# Reshaping a nanobody against ribosomal protein uL23

An isoleucine juts from a helix on the target, an oily side chain flanked by two lysines, with a strand and loops nearby. The target is large ribosomal subunit protein uL23 from Candidatus Dojkabacteria, and the binder is a nanobody. All structures and binding outcomes here come from a structure prediction model, not from measurement.

Target sequence: MVLIRPIITEKTLMLADKNNQFTFLVNSNAGKIEIAKAVTEKFNVSVLSVSVANTLGKRVRFGKARIEGQRETAKKAVVTLKKGDKISTFEIK

Starting nanobody: EVQLQASGGGLVQAGGSLRLSCAASRSILSEYISGWYRQAPGKQRELVASILPGGSTYYPDSVKGRFAISRDNAENTVYLQMNSLKPEDTAVYYCNTFVGRGRNFWGQGTQVTVSS

Computed backbone of the complex, before any changes:
């Protein structure tokens, strides 16, 4: 599973509306090509580029404890679509 | 449907270069993800280069810095420039275009043989 869920905030909605950039929580093992293919498959859009952030490790760093069985590492991906392509989850109307 | 035709393979000495070409039967390369894969006898097919509609390129570490994928949308063709070739690069090379909905279009392979 590559795409975990869309990240919907006031900032990400603005990025989608103004910059055609759509933000997702993705599996930490997913590469940019896998992310691009997953978005293309799910939403039938043309993906121009993918940018990934480091893992969401703030909770993992806190306490310095490794919890066995916590398999859900994730990272943030920002996907830029071809002008005119949209993902309805990020639309207000 | 889309047909892909790969060409440009051949025999080359180690350290040499080859350029592969992949011509698509329709003008689609600017909208979809294209790539080059290779398969040596008895091994699994592996990705060696990808190019996104926006022009971003991606390579595995085994070929990074030696291989370069490019695209000419006017000629409807994707290229793979292979430099500093090694015997380990010997394989049949295939081009691919991913159009979504589980649909991939594959070209027929072109043999690349690198002698030592």
């Amino acid at each position: 599973m590559v795409l975990i869920r869309p990240i919907i905030t006031e900032k990400t909605l603005m990025l989608a509306d103004k910059n055609n950039q759509f933000t997702f929580l993705v599996n930490s093992n997913a590469g940019k090509i896998e992310i691009a293919k997953a978005v293309t498959e799910k939403f039938n859009v043309s993906v121009l580029s993918v940018s990934v952030a480091n893992t969401l490790g703030k909770r993992v760093r806190f306490g310095k404890a490794r919890i066995e069985g916590q398999r859900e590492t994730a990272k943030k991906a920002v996907v830029t679509l071809k002008k005119g392509d949209k993902i309805s989850t990020f639309e207000i109307k | 449907e889309v047909q892909l035709q790969a060409s440009g393979g051949g025999l080359v000495q180690a350290g040499g270069s080859l350029r592969l070409s992949c011509a698509a039967s329709r003008s689609i390369l600017s909208e979809y993800i294209s790539g080059w894969y290779r398969q040596a006898p008895g091994k699994q097919r592996e990705l060696v280069a990808s190019i996104l509609p926006g022009g971003s390129t991606y390579y595995p570490d085994s070929v990074k810095g030696r291989f370069a994928i490019s695209r000419d949308n006017a000629e409807n063709t994707v290229y793979l420039q292979m430099n500093s070739l090694k015997p380990e690069d010997t394989a049949v090379y295939y081009c691919n275009t991913f159009v979504g909905r589980g649909r991939n279009f594959w070209g027929q392979g072109t043999q690349v043989t690198v002698s030592s």

Numbering runs sequentially along each chain and follows no antibody scheme. Of the nanobody's three binding loops, CDR1 initially reaches target Ala36, Lys37, Ser46 and Lys82, CDR2 spans target Ile33 and the strand around Leu48, and CDR3 meets target Lys37, Thr40 and Glu41. Each trial modifies the reference, meaning the best design so far, and is judged against it.

## Arg101Gly

What happens when binder Arg101 loses its side chain? With Arg101Gly, predicted binding is about unchanged, and the reference stays. The hydrogen bond to target Glu41 comes from the backbone, which glycine also supplies.

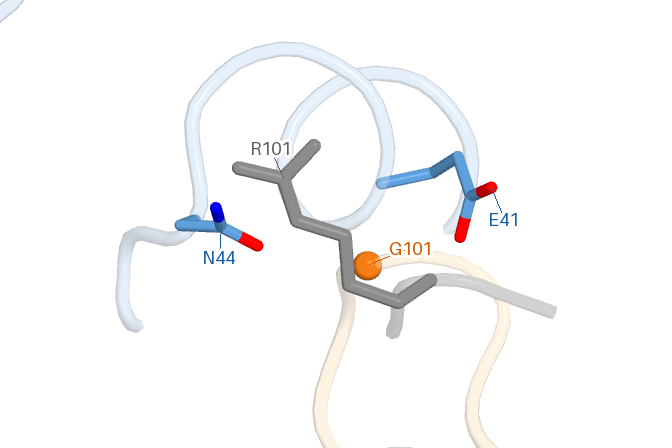
Arg101Gly beside target Glu41 and Asn44, with the old side chain gray, the new one orange and target residues blue. Here and below, any dashes link polar atoms that lie close in one sampled model; some don't hold up in repeat predictions, and the text doesn't count them.

## Ile33Tyr and Ser56Ala

How do a larger residue in CDR1 and a smaller one in CDR2 fare? Ile33Tyr with Ser56Ala gives a poorer predicted binder. In the reference, binder Ile33 rests on target Ala36 and Lys37, while Ser56 only grazes target Leu48 and Ser49. The variant cannot be placed reliably, and the two effects cannot be separated.

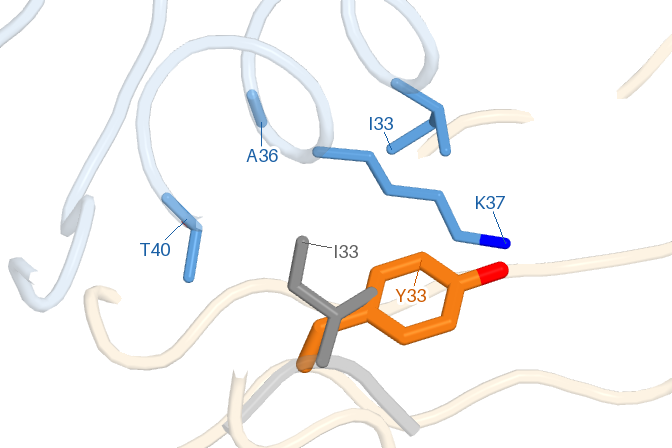
Binder Ile33Tyr near target Ile33, Ala36, Lys37 and Thr40.

## Ile33Thr

Can threonine stand in for binder Ile33? The Ile33Thr variant is expected to be a weaker binder, and its placement is uncertain. Threonine keeps the branching but is smaller and more polar, probably a poorer match for target Ala36 and the hydrocarbon stem of Lys37.

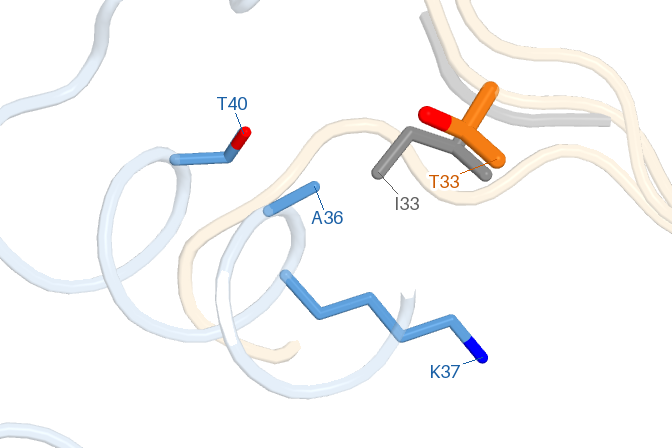
Ile33Thr laid onto the reference pose, with target Ala36, Lys37 and Thr40.

## Ile33Glu

What about a negative charge there? Ile33Glu makes a poorer predicted binder, with no dependable docking arrangement. Glutamate could in principle pair with target Lys37, but the isoleucine's nonpolar contact seems to matter more.

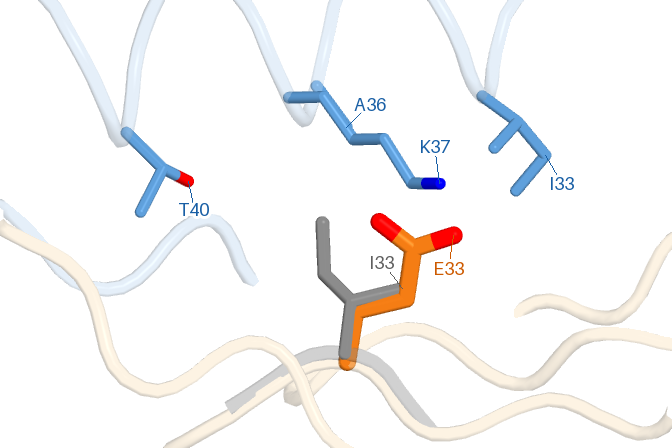
Binder Ile33Glu laid onto the reference pose, with target Ile33, Ala36, Lys37 and Thr40.

## Gly54Tyr

What does a ring do at binder position 54? Gly54Tyr yields a better predicted binder and becomes the reference. Tyrosine keeps glycine's backbone-to-backbone hydrogen bond with target Leu48 and also lies against Leu48 and Ser49. Binder Pro53 gains contact with target Leu48 too, while binder Tyr58 leaves target Lys32. Covering more of the strand plausibly explains the gain.

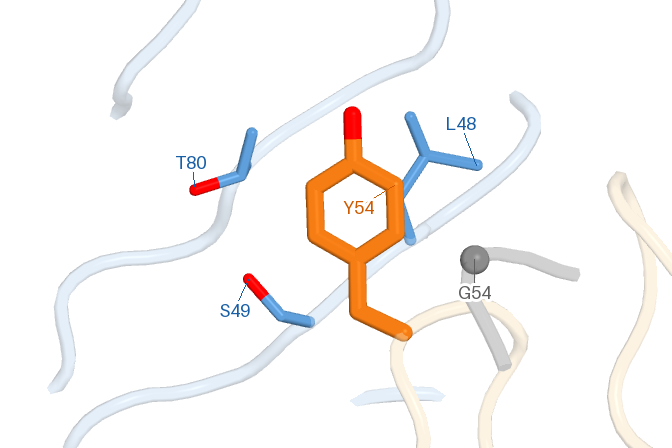
Gly54Tyr with target Leu48, Ser49 and Thr80.

## Glu31Asp and Ser56Trp

How does a shorter acid combine with a bulky ring? The design with Glu31Asp and Ser56Trp is expected to be a far weaker binder. Binder Glu31 forms a salt bridge with target Lys82 in the reference, where Ser56 has no steady partner. Aspartate may fall short, or tryptophan may crowd the interface, but the model offers no trustworthy complex to check.

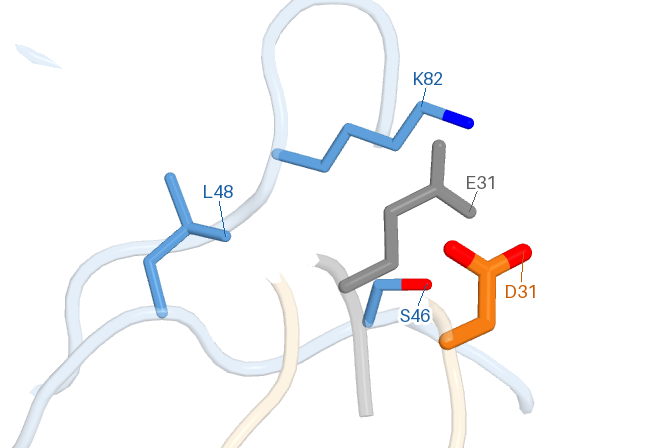
Glu31Asp with target Ser46, Leu48 and Lys82.

## Glu31Gln and Pro53Arg

What if the binder becomes more positive? Glu31Gln with Pro53Arg produces a much poorer predicted binder that finds no clear position. Glutamine cannot form the salt bridge to target Lys82, and arginine replaces a rigid proline nestled against target Val47 and Leu48. Either change could be responsible.

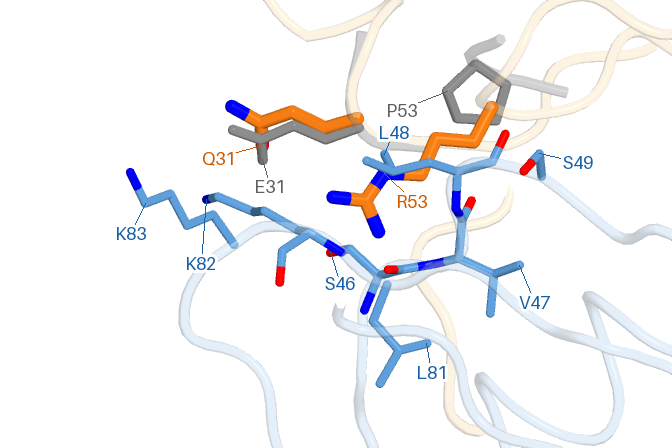
Glu31Gln and Pro53Arg laid onto the reference pose, with target residues including Val47, Leu48 and Lys82.

## Glu31Arg

What does reversing this charge alone do? With Glu31Arg, the nanobody is expected to be a weaker binder. Its pose is unreliable, but a likely reason is that attraction to target Lys82 gives way to repulsion.

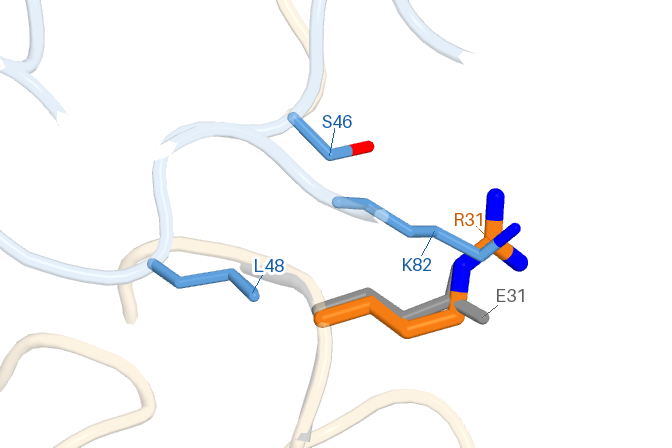
Glu31Arg with target Ser46, Leu48 and Lys82.

## Ser56Asp and Gly100Arg

What comes of charging two largely idle binder positions? Ser56Asp with Gly100Arg gives a far better predicted binder, and both are carried forward. Asp56 forms a salt bridge with target Lys32, where serine had no lasting contact.

Gly100 only brushed target Thr40 and Glu41. Arg100 lies along target Asn44 and Val45, hydrogen-bonds to Ser46 and the Asn44 backbone, and forms a salt bridge with Asp85. Together the additions apparently outweigh the nearby positive charge of target Lys82 and the loss of binder Arg101's bond to target Glu41, though this trial cannot divide the credit.

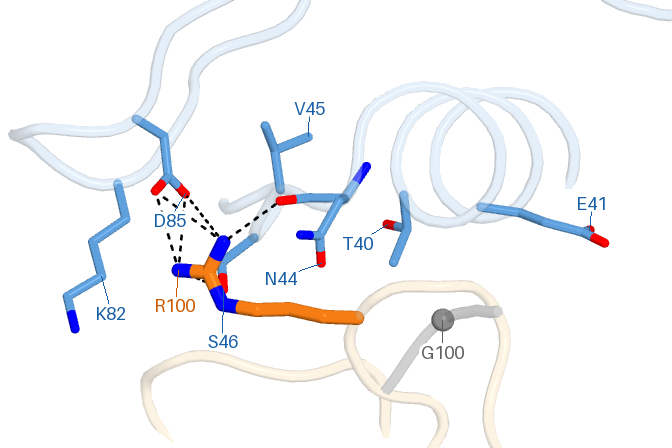
Gly100Arg with target residues including Asn44, Val45, Ser46, Lys82 and Asp85.

## Ile33Leu and Arg101Gly

How does glycine at 101 fare alongside leucine at 33? Ile33Leu with Arg101Gly is expected to make a stronger binder, which becomes the reference. Binder Leu33 stays nonpolar, keeping target Lys37 and trading Ala36 for target Ile33. Gly101 replaces arginine's packing against target Asn44 with a backbone hydrogen bond.

Binder Glu31 regains a backbone bond to target Ser46, while Arg100 loses its bond there. Binder Pro53 and Asp56 stop packing against target Val47 and Lys32, respectively, though the salt bridge survives. Arg101Gly was neutral earlier, but its neighbor has since changed, so leucine cannot take sole credit.

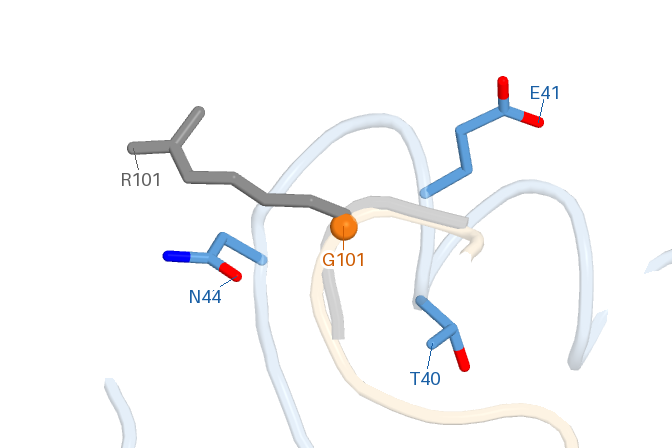
Arg101Gly with target Thr40, Glu41 and Asn44.

## Ser50Trp

Does a large ring suit binder position 50? Ser50Trp results in a poorer predicted binder. Serine touches target Ile33, and tryptophan adds Lys32. Binder Pro53 recovers target Val47, but binder Leu52 loses target Ile33, suggesting that the bulk disturbs existing packing.

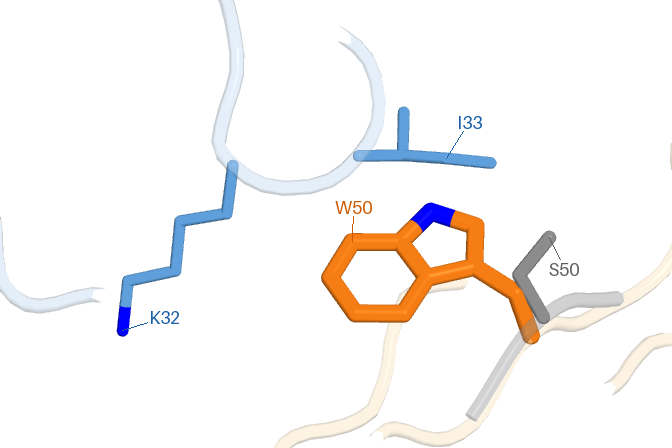
Ser50Trp with target Lys32 and Ile33.

## Arg100Gly

What if binder position 100 returns to glycine? The Arg100Gly variant is expected to be a far weaker binder. Contacts with target Asn44, Val45 and Asp85 vanish, leaving a faint touch on Thr40. Because binder Asp56 remains, this isolates arginine as a major contributor.

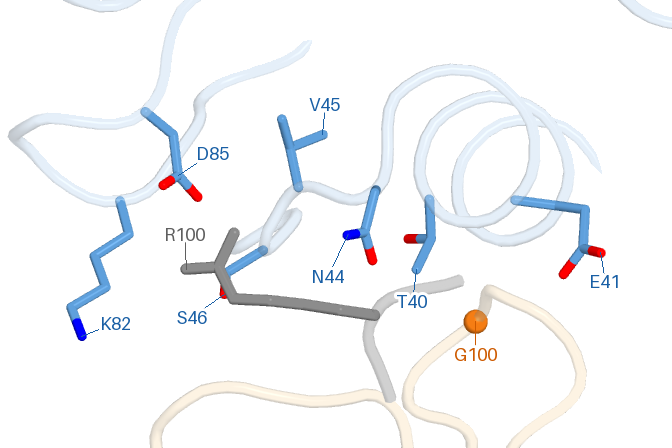
Arg100Gly with target residues including Thr40, Asn44, Val45 and Asp85.

## Ser50Asp and Gly101Ala

What do an added acid and an added methyl group bring? Ser50Asp with Gly101Ala is a poorer predicted binder. Asp50 keeps target Ile33 and forms a salt bridge with Lys37. Ala101 keeps the backbone bond to target Asn44 and presses against Glu41 and Asn44. Packing also grows elsewhere, so the contacts do not explain the result.

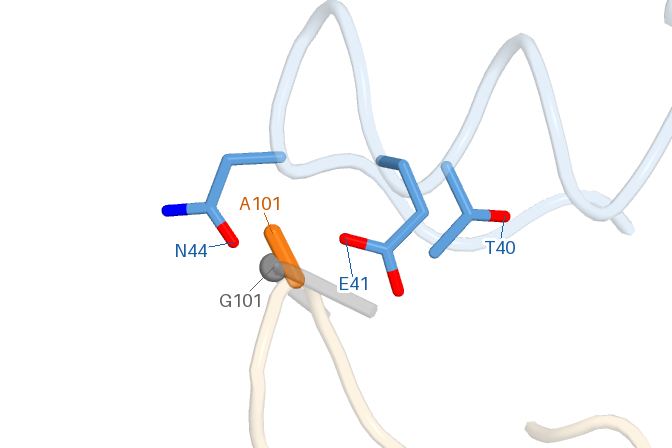
Gly101Ala with target Thr40, Glu41 and Asn44.

## Leu52Thr and Asp56Asn

How does CDR2 respond to two neutral, polar residues? Leu52Thr with Asp56Asn gives a much poorer predicted binder, without a convincing pose. Binder Leu52 had covered target Ile33, Ala36 and Ser49, and Asp56 had paired with target Lys32. Reduced nonpolar surface, lost charge or both may be to blame.

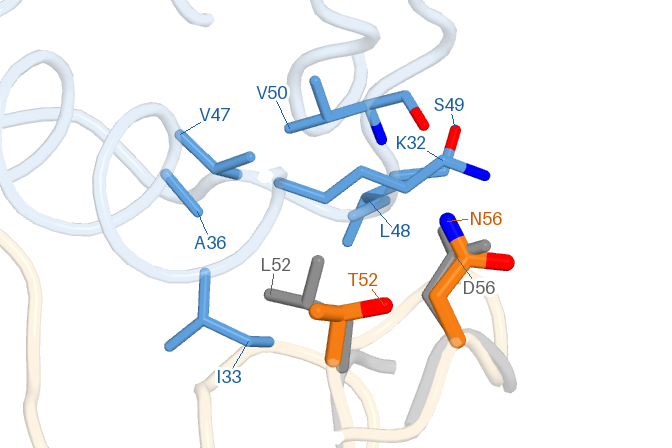
Leu52Thr and Asp56Asn laid onto the reference pose, with target residues including Lys32, Ile33, Ala36 and Ser49.

## Val99Asn and Arg100Leu

What if CDR3 turns polar at 99 and nonpolar at 100? The Val99Asn and Arg100Leu design is expected to be a far weaker binder. Position 99 skims target Thr40 either way. Leu100 still lies against target Asn44 and Val45 but lacks arginine's hydrogen bond and salt bridge, and binder Glu31 loses its bond to target Ser46. Packing alone seems insufficient at 100, although Asn99 may share the blame.

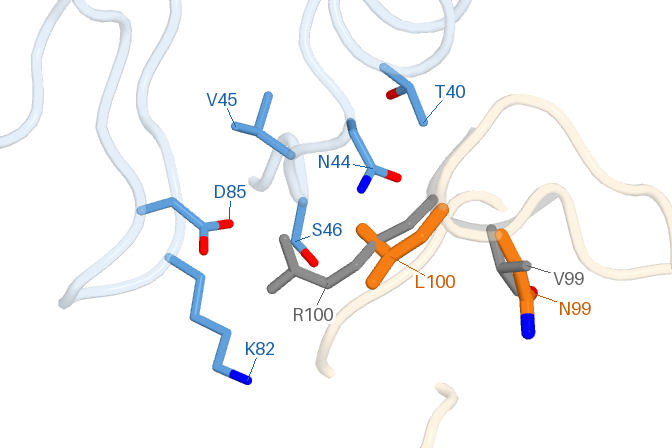
Val99Asn and Arg100Leu with target residues including Thr40, Asn44, Val45 and Asp85.

## Tyr32Phe and Gly102Tyr

How do aromatic substitutions at the binder's margins play out? Tyr32Phe with Gly102Tyr makes a far poorer predicted binder. Position 32 hardly meets target Ser46 in either form, and Tyr102 gives up glycine's light touch on target Thr40 and Glu41. Target Ser46 switches its hydrogen bond from binder Glu31 to Arg100, and binder Phe98 gains target Glu41. These modest shifts leave so large a drop unexplained.

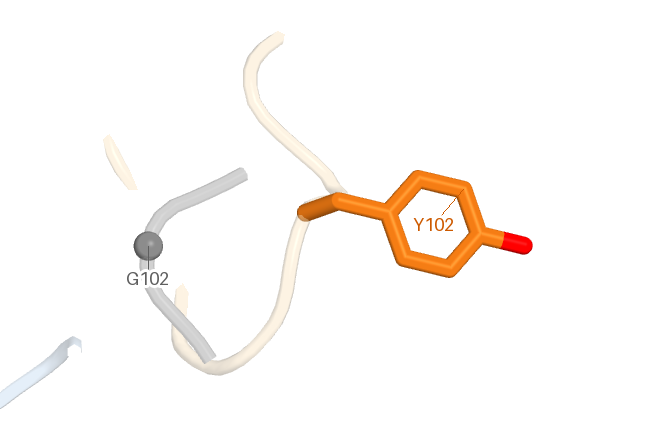
Gly102Tyr with the old binder laid onto the new pose and no target residue close enough to draw.

## Pro53Tyr and Phe98His

Can different rings serve at binder positions 53 and 98? With Pro53Tyr and Phe98His, the design is expected to be a much weaker binder, and its orientation is unresolved. Pro53 had touched target Leu48, and Phe98 had rested on target Lys37 and Thr40. Losing proline may loosen CDR2, and histidine is more polar than phenylalanine, but neither is tested alone.

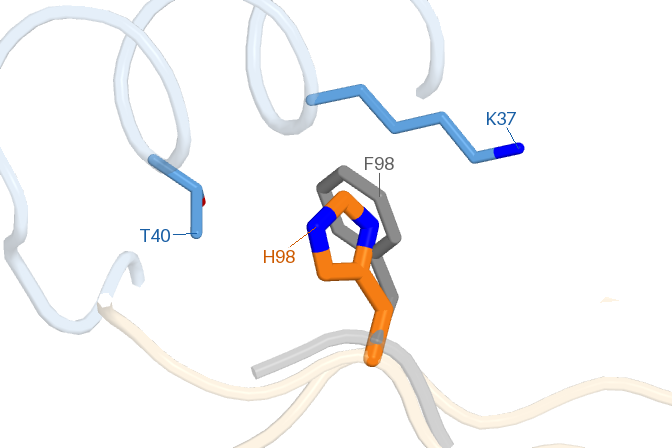
Phe98His laid onto the reference pose, with target Lys37 and Thr40.

## The resulting design

The best design carries Ile33Leu, Gly54Tyr, Ser56Asp, Gly100Arg and Arg101Gly. It is a far better predicted binder than the start, although confidence in its modelled interface is only moderate.

Final nanobody: EVQLQASGGGLVQAGGSLRLSCAASRSILSEYLSGWYRQAPGKQRELVASILPYGDTYYPDSVKGRFAISRDNAENTVYLQMNSLKPEDTAVYYCNTFVRGGRNFWGQGTQVTVSS

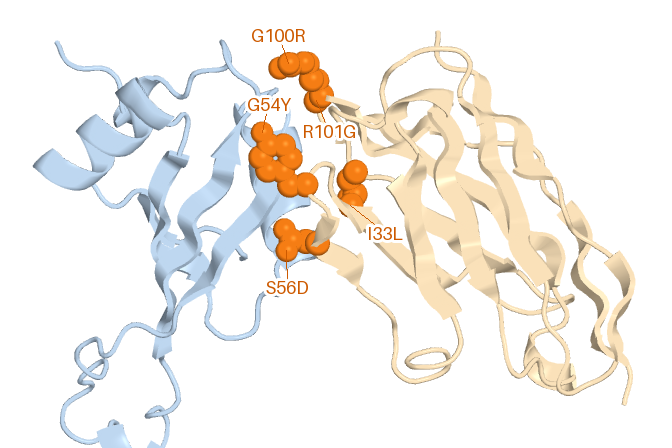
The final complex, with the target pale blue, the binder pale orange and side chains that differ from the start as orange spheres.

## What this target wants

The predictions favor a nonpolar center. Binder Leu33, Leu52, Tyr58 and Phe98 cover the target helix from Ile33 to Thr40, with a small serine at binder position 50. Binder Pro53 and an aromatic Tyr54 cover the target strand at Leu48, where Tyr54 also makes a backbone hydrogen bond.

Around that center they favor complementary charges: binder Glu31 for target Lys82, Asp56 for target Lys32, and Arg100 for target Asp85 and the Asn44 backbone. The evidence is clearest for Arg100, while Asp56 is never tested alone. Glycine suffices at binder position 101.

On the binder, the predictions argue against polar residues at 33, arginine at 31, tryptophan at 50 and giving up the arginine at 100. Extra contacts alone do not guarantee a better predicted binder.